Residue replacements in a minibinder against bacterial dTDP-4-dehydrorhamnose 3,5-epimerase

The starting design is a 78-residue minibinder that lays its second and third helices across strands and adjoining loops of the target, a bacterial dTDP-4-dehydrorhamnose 3,5-epimerase. All structures and binding outcomes described here are computed predictions, not measurements.

Target sequence: MSSPNLHSTGQTSLFRNFVDAPIEGILVKPLPVHEDSRGWLMELYREDQAGDEPLPAMAYASMTLPGISRGPHEHAQQTDRFCFFGPSDFLIVLWDNRPSSPTFNNRMKLIVGQTSPSLIVVPHGVVHGYRNIGSDSGLILNLPDRLYMGPQRQEDVDEIRHELDPESPFHLDD

Starting design: MRERANALIDAFLAEQAADPGSPLRGLKLLDFTREAIVKQFLRVREYDGLSDDDTDDEADYKDMSKYAYSFGRAQAQQ

Predicted structure:
């Protein structure tokens, strides 16, 4: 009779059998493109359409090379407002890692960017990772509700980087 | 496949309408939002390599519910 493994793969078997189902607090907004003879414009935030969504404190842009991933990571306090409208498309995966959430362990996968311009509100405690799945560099804007490193950059970064944890259950290719 | 996606959205909305606790009860999707939900459903299937013959009612409804709920909640609060 084989002995139980003392360094059991219980963490592997406890890799949180994620359920493909909605995550409470995730909001997805299609981004309409307003075109005319001069080009186009797109609204990324309107106070009169935000309801109870957190107010952005800053904005940043990032460009991600083809095939490259960012995350998965989460924030302890920060809510993200990711805007994907191109160039390129991204696969984004979200995991509800909030133990008190009614949707704990739920997982969502979306494809957003040039072909499906979308804004995603991601509350703190929701793990997220994304990969540029196109052939061009991809643009992402984010309008988070907290300042990076806090006012005057005097606080620690609010980021829990699961991609640095070899035992992380959060994998984009699952 | 678009017709199937729309049928799944309608089924989801009917289930929400029947649930007195649903925050989406009575929601009427804008055409723009419905189209966005359909696109997500189709695009993720394409990414996963699924063809129009690869249907599974339970799995497809679960996938649709993710998009319809998250887009629906955002529309409902505007």
């Amino acid at each position: 009779m084989s002995s139980p493994n003392l360094h059991s793969t219980g963490q592997t078997s406890l890799f949180r059998n994620f359920v493909d189902a909605p995550i409470e607090g995730i909001l997805v907004k299609p981004l309409p493109v307003h075109e005319d003879s001069r080009g186009w414009l797109m609204e990324l935030y309107r106070e009169d359409q935000a309801g109870d969504e957190p107010l952005p404190a800053m904005a940043y842009a990032s460009m991600t090379l083809p095939g490259i991933s960012r995350g998965p990571h989460e924030h302890a306090q920060q809510t993200d407002r990711f805007c994907f409208f191109g160039p390129s498309d991204f696969l984004i995966v979200l995991w509800d890692n909030r133990p008190s959430s009614p949707t704990f362990n739920n997982r969502m996968k979306l494809i957003v960017g040039q072909t499906s311009p979308s804004l995603i509100v991601v509350p703190h405690g929701v793990v997220h990772g994304y990969r540029n799945i196109g052939s061009d560099s991809g643009l992402i804007l984010n309008l988070p509700d907290r300042l990076y490193m806090g006012p005057q950059r005097q606080e620690d970064v609010d980021e829990i980087r699961h991609e640095l944890d070899p035992e992380s259950p959060f994998h984009l290719d699952d | 496949m678009r017709e199937r996606a729309n049928a799944l959205i309608d089924a989801f909305l009917a289930e929400q309408a029947a649930d007195p606790g649903s925050p989406l009860r009575g929601l009427k999707l804008l055409d723009f939002t419905r189209e966005a939900i359909v696109k997500q459903f189709l695009r993720v299937r394409e990414y996963d390599g699924l063809s129009d013959d690869d249907t599974d009612d339970e799995a497809d409804y679960k996938d649709m519910s993710k998009y319809a709920y998250s887009f629906g909640r955002a529309q409902a609060q505007q």

Helix 2 of the binder runs from target P30 across the strand bearing K109, L110 and I111. Helix 3 covers the target loop from D20 to E24 and the strand from L27 to P30. Each candidate is made from, and compared with, the best design so far, called the baseline.

(1) The first candidate combines T33Y, K66M and A74F. In the baseline, binder T33 grazes target P30, K66 rests against D20, A21, P22 and M108, and A74 lies on L27 and K29. The combination is expected to reduce affinity. Y33 makes fuller contact with P30, but M66 loses D20 and F74 loses L27. Hydrogen bonds from binder Y67 to the target K109 backbone and from binder Y69 to target E24 also disappear. The added rings may disturb the seating of the helices, although no single replacement can be blamed.

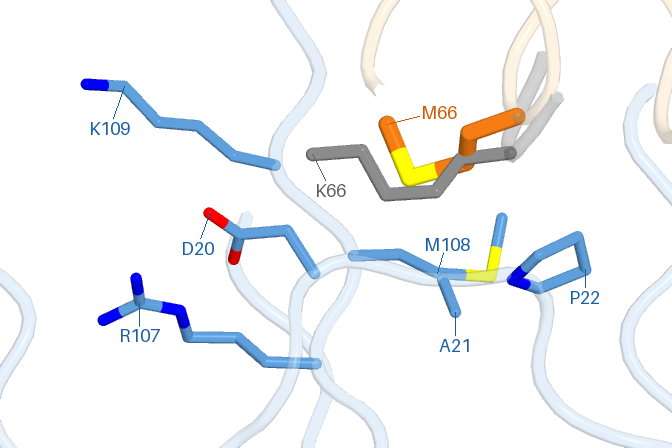
Binder K66M beside target D20, A21, P22 and M108, with the old side chain gray, the new one orange and target residues blue. Throughout, dashed lines are the polar contacts of just the one model drawn; the text counts only contacts that most of the models share.

(2) F32M, D48S and K66D alter both contacting helices. Binder F32 covers target P30, L31 and P32, D48 forms a salt bridge with target K109, and K66 lies beside target D20. Predicted affinity falls sharply, and the binder adopts a different pose. M32 now only brushes target D20 and A21, S48 has no stable partner, and D66 sits on target L27, close to the like-charged E53. Removing a salt bridge while placing a carboxylate by D20 plausibly disfavors the original arrangement.

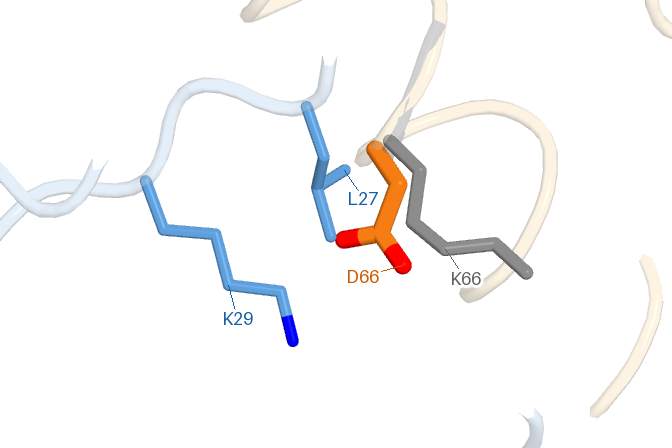
Binder K66D with target L27 and K29, the baseline binder superimposed on the candidate's pose.

(3) F32E is paired with S70A. The F32 ring contacts target P30 through P32, while binder S70 sits against target V28 and shares a backbone-to-backbone hydrogen bond with it. This pair is expected to enhance affinity, and both replacements enter the baseline. E32 only skims the two prolines. A70 keeps both interactions with V28, and binder Y69 and F71 gain contacts with target E24 and K29, respectively. Alanine favors a helix and may suit the nonpolar V28 better than a hydroxyl does, but its effect cannot be separated from that of F32E.

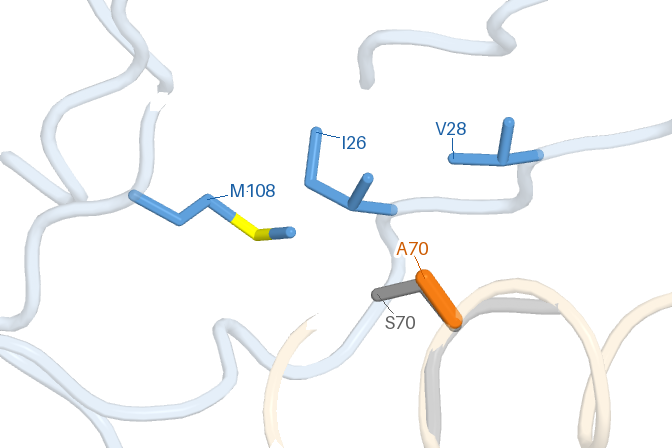
Binder S70A with target I26, V28 and M108.

(4) Q40L and R43M make two helix 2 positions nonpolar. Binder Q40 touches target L110 and hydrogen-bonds to the I111 backbone. Binder R43 lies on I111, hydrogen-bonds to T115 and, in this baseline, forms a salt bridge with D89. A large reduction in affinity is expected. The candidate cannot be placed reliably on the target, so its contacts are unknown. Neither new side chain can form the original polar bonds, which suggests that those bonds help position helix 2.

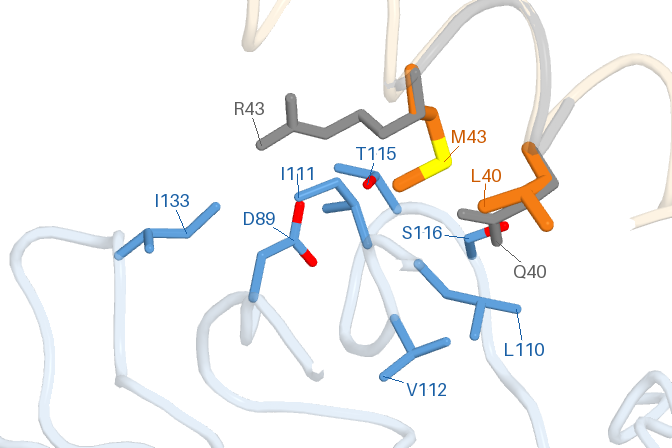
Binder Q40L and R43M, superimposed on the baseline's pose, with target D89, L110, I111 and T115.

(5) E32G and A70G put glycine into each contacting helix. Binder E32 has only marginal contact with target P30 and P32, whereas A70 is seated on target V28. The replacements are expected to reduce affinity greatly, and no dependable binding geometry emerges. Glycine could in principle keep the backbone hydrogen bond to V28, so lost side-chain packing and less stable helices are likelier causes.

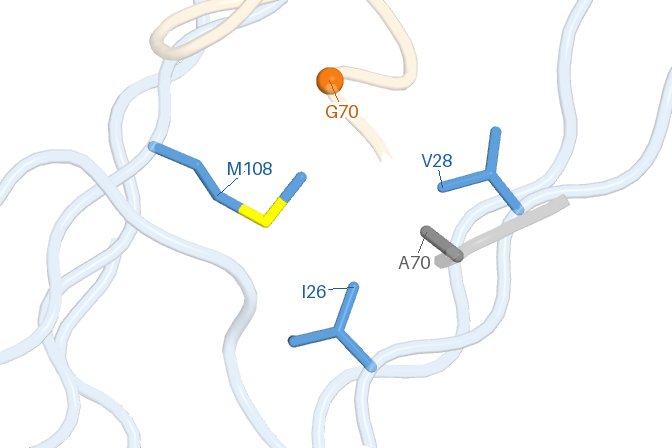
Binder A70G, overlaid on the baseline's pose, with target I26, V28 and M108.

(6) This candidate carries E32K, K66G and R73S. Binder E32 lies at the edge of target P30 and P32, K66 spans target D20 to P22 and M108, and R73 forms a salt bridge with target E24. Affinity is predicted to drop steeply, with the binder's position left uncertain. Helix 3 probably suffers from losing two long side chains that hold the target loop, though the charge reversal at position 32 may also contribute.

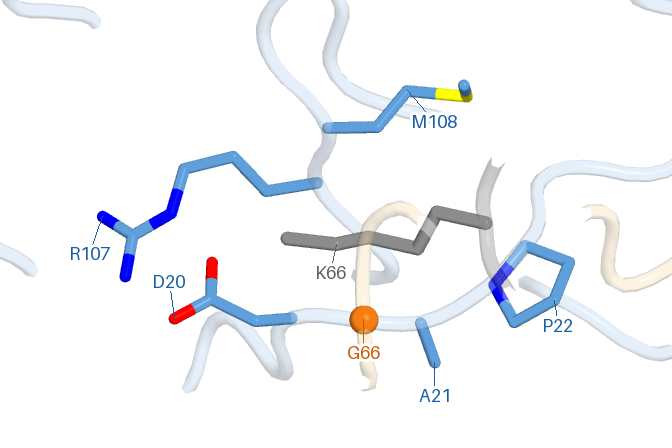
Binder K66G, placed in the baseline's pose, with target D20, A21, P22 and M108.

(7) Q40F, S65I and A74W introduce larger hydrophobic side chains. Binder Q40 bonds to the target I111 backbone beside L110, S65 scarcely reaches target P22, and A74 fits against target L27 and K29. Together they are expected to reduce affinity substantially. No pose is reliable enough to show new contacts. Phenylalanine cannot supply the glutamine's hydrogen bond, and tryptophan may be too large for the space that alanine occupies.

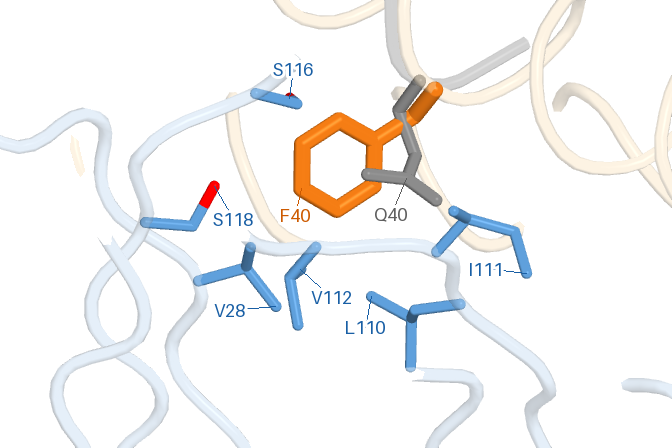
Binder Q40F with target V28, L110, I111 and S116.

(8) A70I and R73I replace the binder residues that sit on target V28 and pair with target E24, respectively. The expected result is reduced affinity. I70 touches V28 and reaches target M108 but loses the backbone hydrogen bond, while I73 makes no lasting contact. Binder K66 also comes away from target P22 and M108, and binder V44 from target L110. A branched side chain at position 70 may prop the helix off the strand, compounding the loss of the salt bridge.

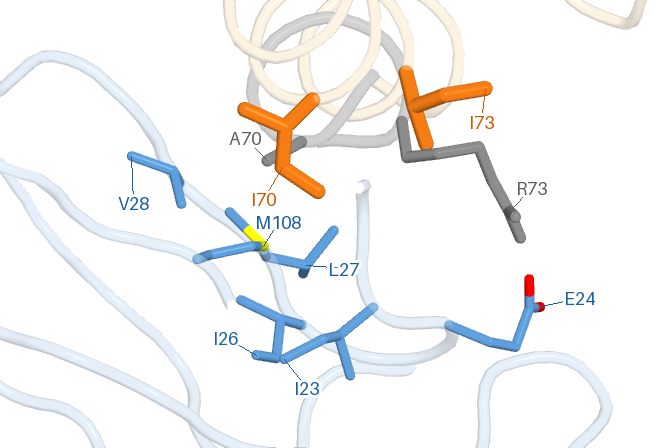
Binder A70I and R73I with target E24, V28 and M108.

(9) P20G and G26D, in binder loop positions, accompany K66I. Neither loop residue engages the target steadily, while K66 contacts target D20, A21, P22 and M108. The set is expected to enhance affinity, and all three replacements are carried forward. G20 and D26 remain off the interface, and I66 keeps the lysine's partners. Binder Q77 gains contact with target L27, while binder Y67 loses its hydrogen bond to the K109 backbone. Isoleucine may suit the largely nonpolar patch, but the loop changes could also matter. Methionine here was part of the less favorable candidate 1, so a nonpolar residue alone does not guarantee a gain.

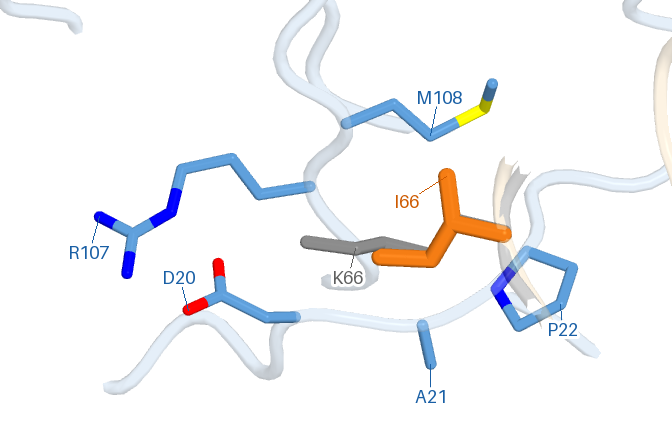
Binder K66I with target D20, A21, P22 and M108.

(10) K39G and K62R replace two binder lysines. K39 lightly brushes target T115 and S116, and K62 rests on target D20. Affinity is expected to stay about the same, and the baseline is retained. G39 has no stable contact, and R62 stays on D20. Binder Q40 and R43 pick up target S116 as R43 loses its salt bridge to D89, and binder V44 exchanges target I111 for K109. These gains and losses may offset one another.

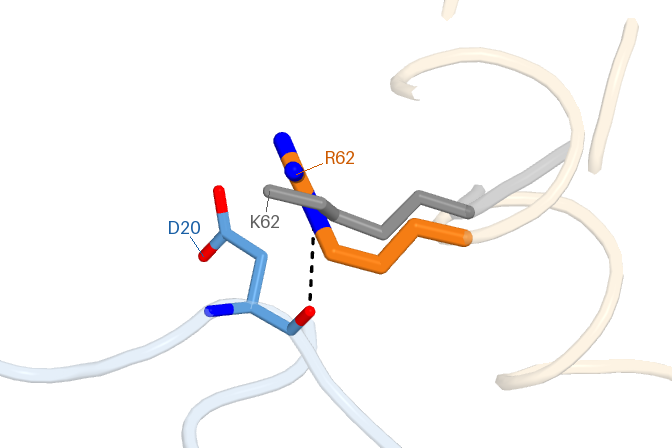
Binder K62R beside target D20.

(11) K28E is combined with K62R. Binder K28 is a loop residue without a regular target partner, and K62 contacts target D20. No appreciable change in affinity is predicted, and neither replacement is kept. E28 remains uninvolved, R62 preserves the D20 contact, and binder E32 settles against target P32. Arginine appears to do much the same job as lysine.

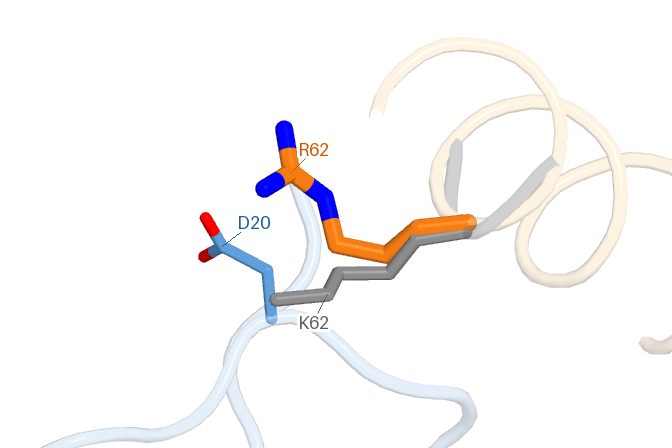
Target D20 and the binder replacement K62R.

(12) The next candidate joins K28E and K62R with D63T. Of the original binder residues, only K62 consistently touches the target, at D20. Expected affinity is essentially unchanged, so the baseline stands. R62 now only grazes D20, and neither E28 nor T63 finds a partner. Binder Y67 regains its hydrogen bond to the target K109 backbone while binder V44 loses target I111, possibly an even trade.

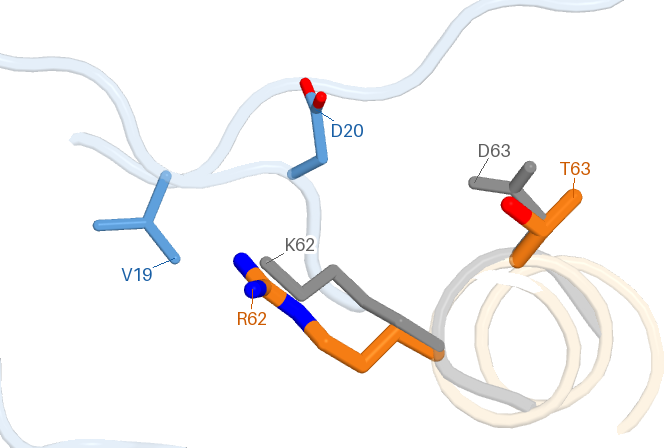
Binder K62R and D63T with target V19 and D20.

(13) A11Q, in helix 1, is tested with K62R and D63T. Binder A11 and D63 have no persistent target contacts, and K62 lies against target D20. The candidate is expected to match the baseline roughly in affinity and is not adopted. R62 retains D20, while Q11 and T63 stay out of contact. The Y67 hydrogen bond again returns as V44 leaves I111. Position 11 appears to tolerate glutamine.

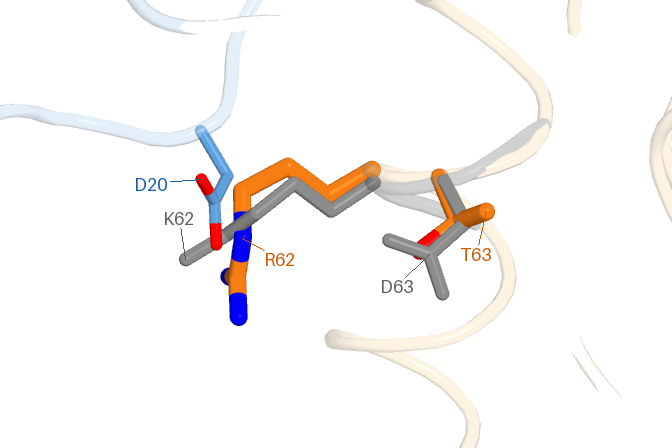
Binder K62R and D63T near target D20.

(14) K62R and D63T are examined by themselves, changing the binder lysine on target D20 and its noncontacting neighbor. They are expected to leave affinity much as it is, and the baseline remains. R62 has only glancing contact with D20, T63 has no steady contact, and the same exchange involving binder Y67 and V44 recurs. Comparison with candidates 12 and 13 suggests that K28E and A11Q each add little.

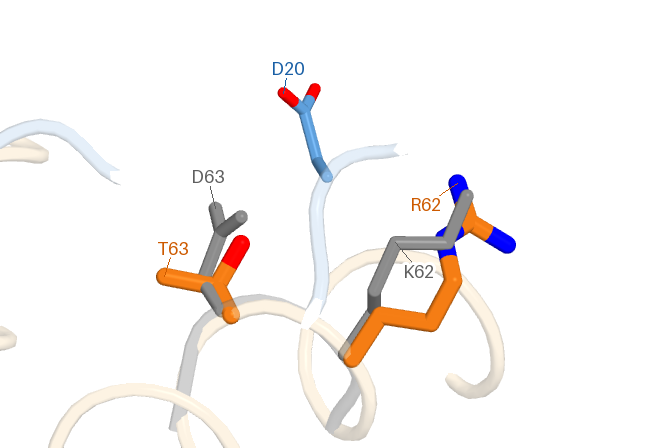
Target D20 with the binder replacements K62R and D63T.

(15) L30D is paired with K62R. Binder L30 lies in a loop with no sustained target contact, and K62 touches target D20. This candidate is expected to reduce affinity severely. D30 stays off the target and R62 keeps D20, yet hydrogen bonds vanish from binder Y47 to target R131, from Y69 to E24, and between the A70 and V28 backbones. Contacts at the replaced positions do not explain this. Because K62R is tolerated in candidates 10 to 14, L30D is the likely cause, perhaps because leucine supports the binder's own fold in a way that a charged residue cannot.

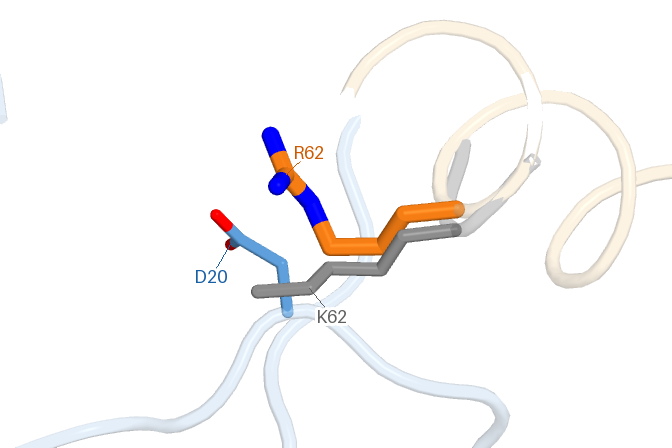
Binder K62R shown with target D20.

The best design overall is candidate 9, which carries P20G, G26D, F32E, K66I and S70A. Together these are expected to enhance affinity greatly over the starting design, and the interface is predicted with confidence.

Final design: MRERANALIDAFLAEQAADGGSPLRDLKLLDETREAIVKQFLRVREYDGLSDDDTDDEADYKDMSIYAYAFGRAQAQQ

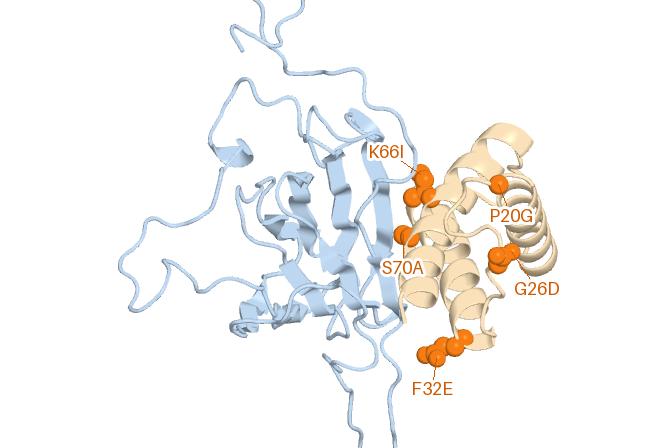
The whole final complex, with the target pale blue, the binder pale orange and side chains that differ from the start as orange spheres.

Against this target, the predictions favor two helices that combine nonpolar packing with specific polar bonds. On helix 2, they favor Q40 bonding to the target I111 backbone, R43 reaching D89 and T115, and D48 pairing with K109. Binder V44 covers target L110 and I111, and Y47 lies on L91, I111 and I133 while bonding to R131. On helix 3, they favor isoleucine at position 66 against target A21, P22 and M108, alanines at 70 and 74 close to the L27 to K29 strand, and the F71 ring over V28 to P30. Binder Y69 and R73 hold target E24.

Position 32 does not appear to need an aromatic ring, and position 62 accepts lysine or arginine. The predictions disfavor stripping the polar groups from positions 40 and 43, removing the salt bridges at 48 and 73, adding bulk at 70 or 74, and placing glycine at 66 or 70 or aspartate at 66, although each inference rests on combined replacements. They also favor keeping binder L30, which seems to matter without steadily touching the target.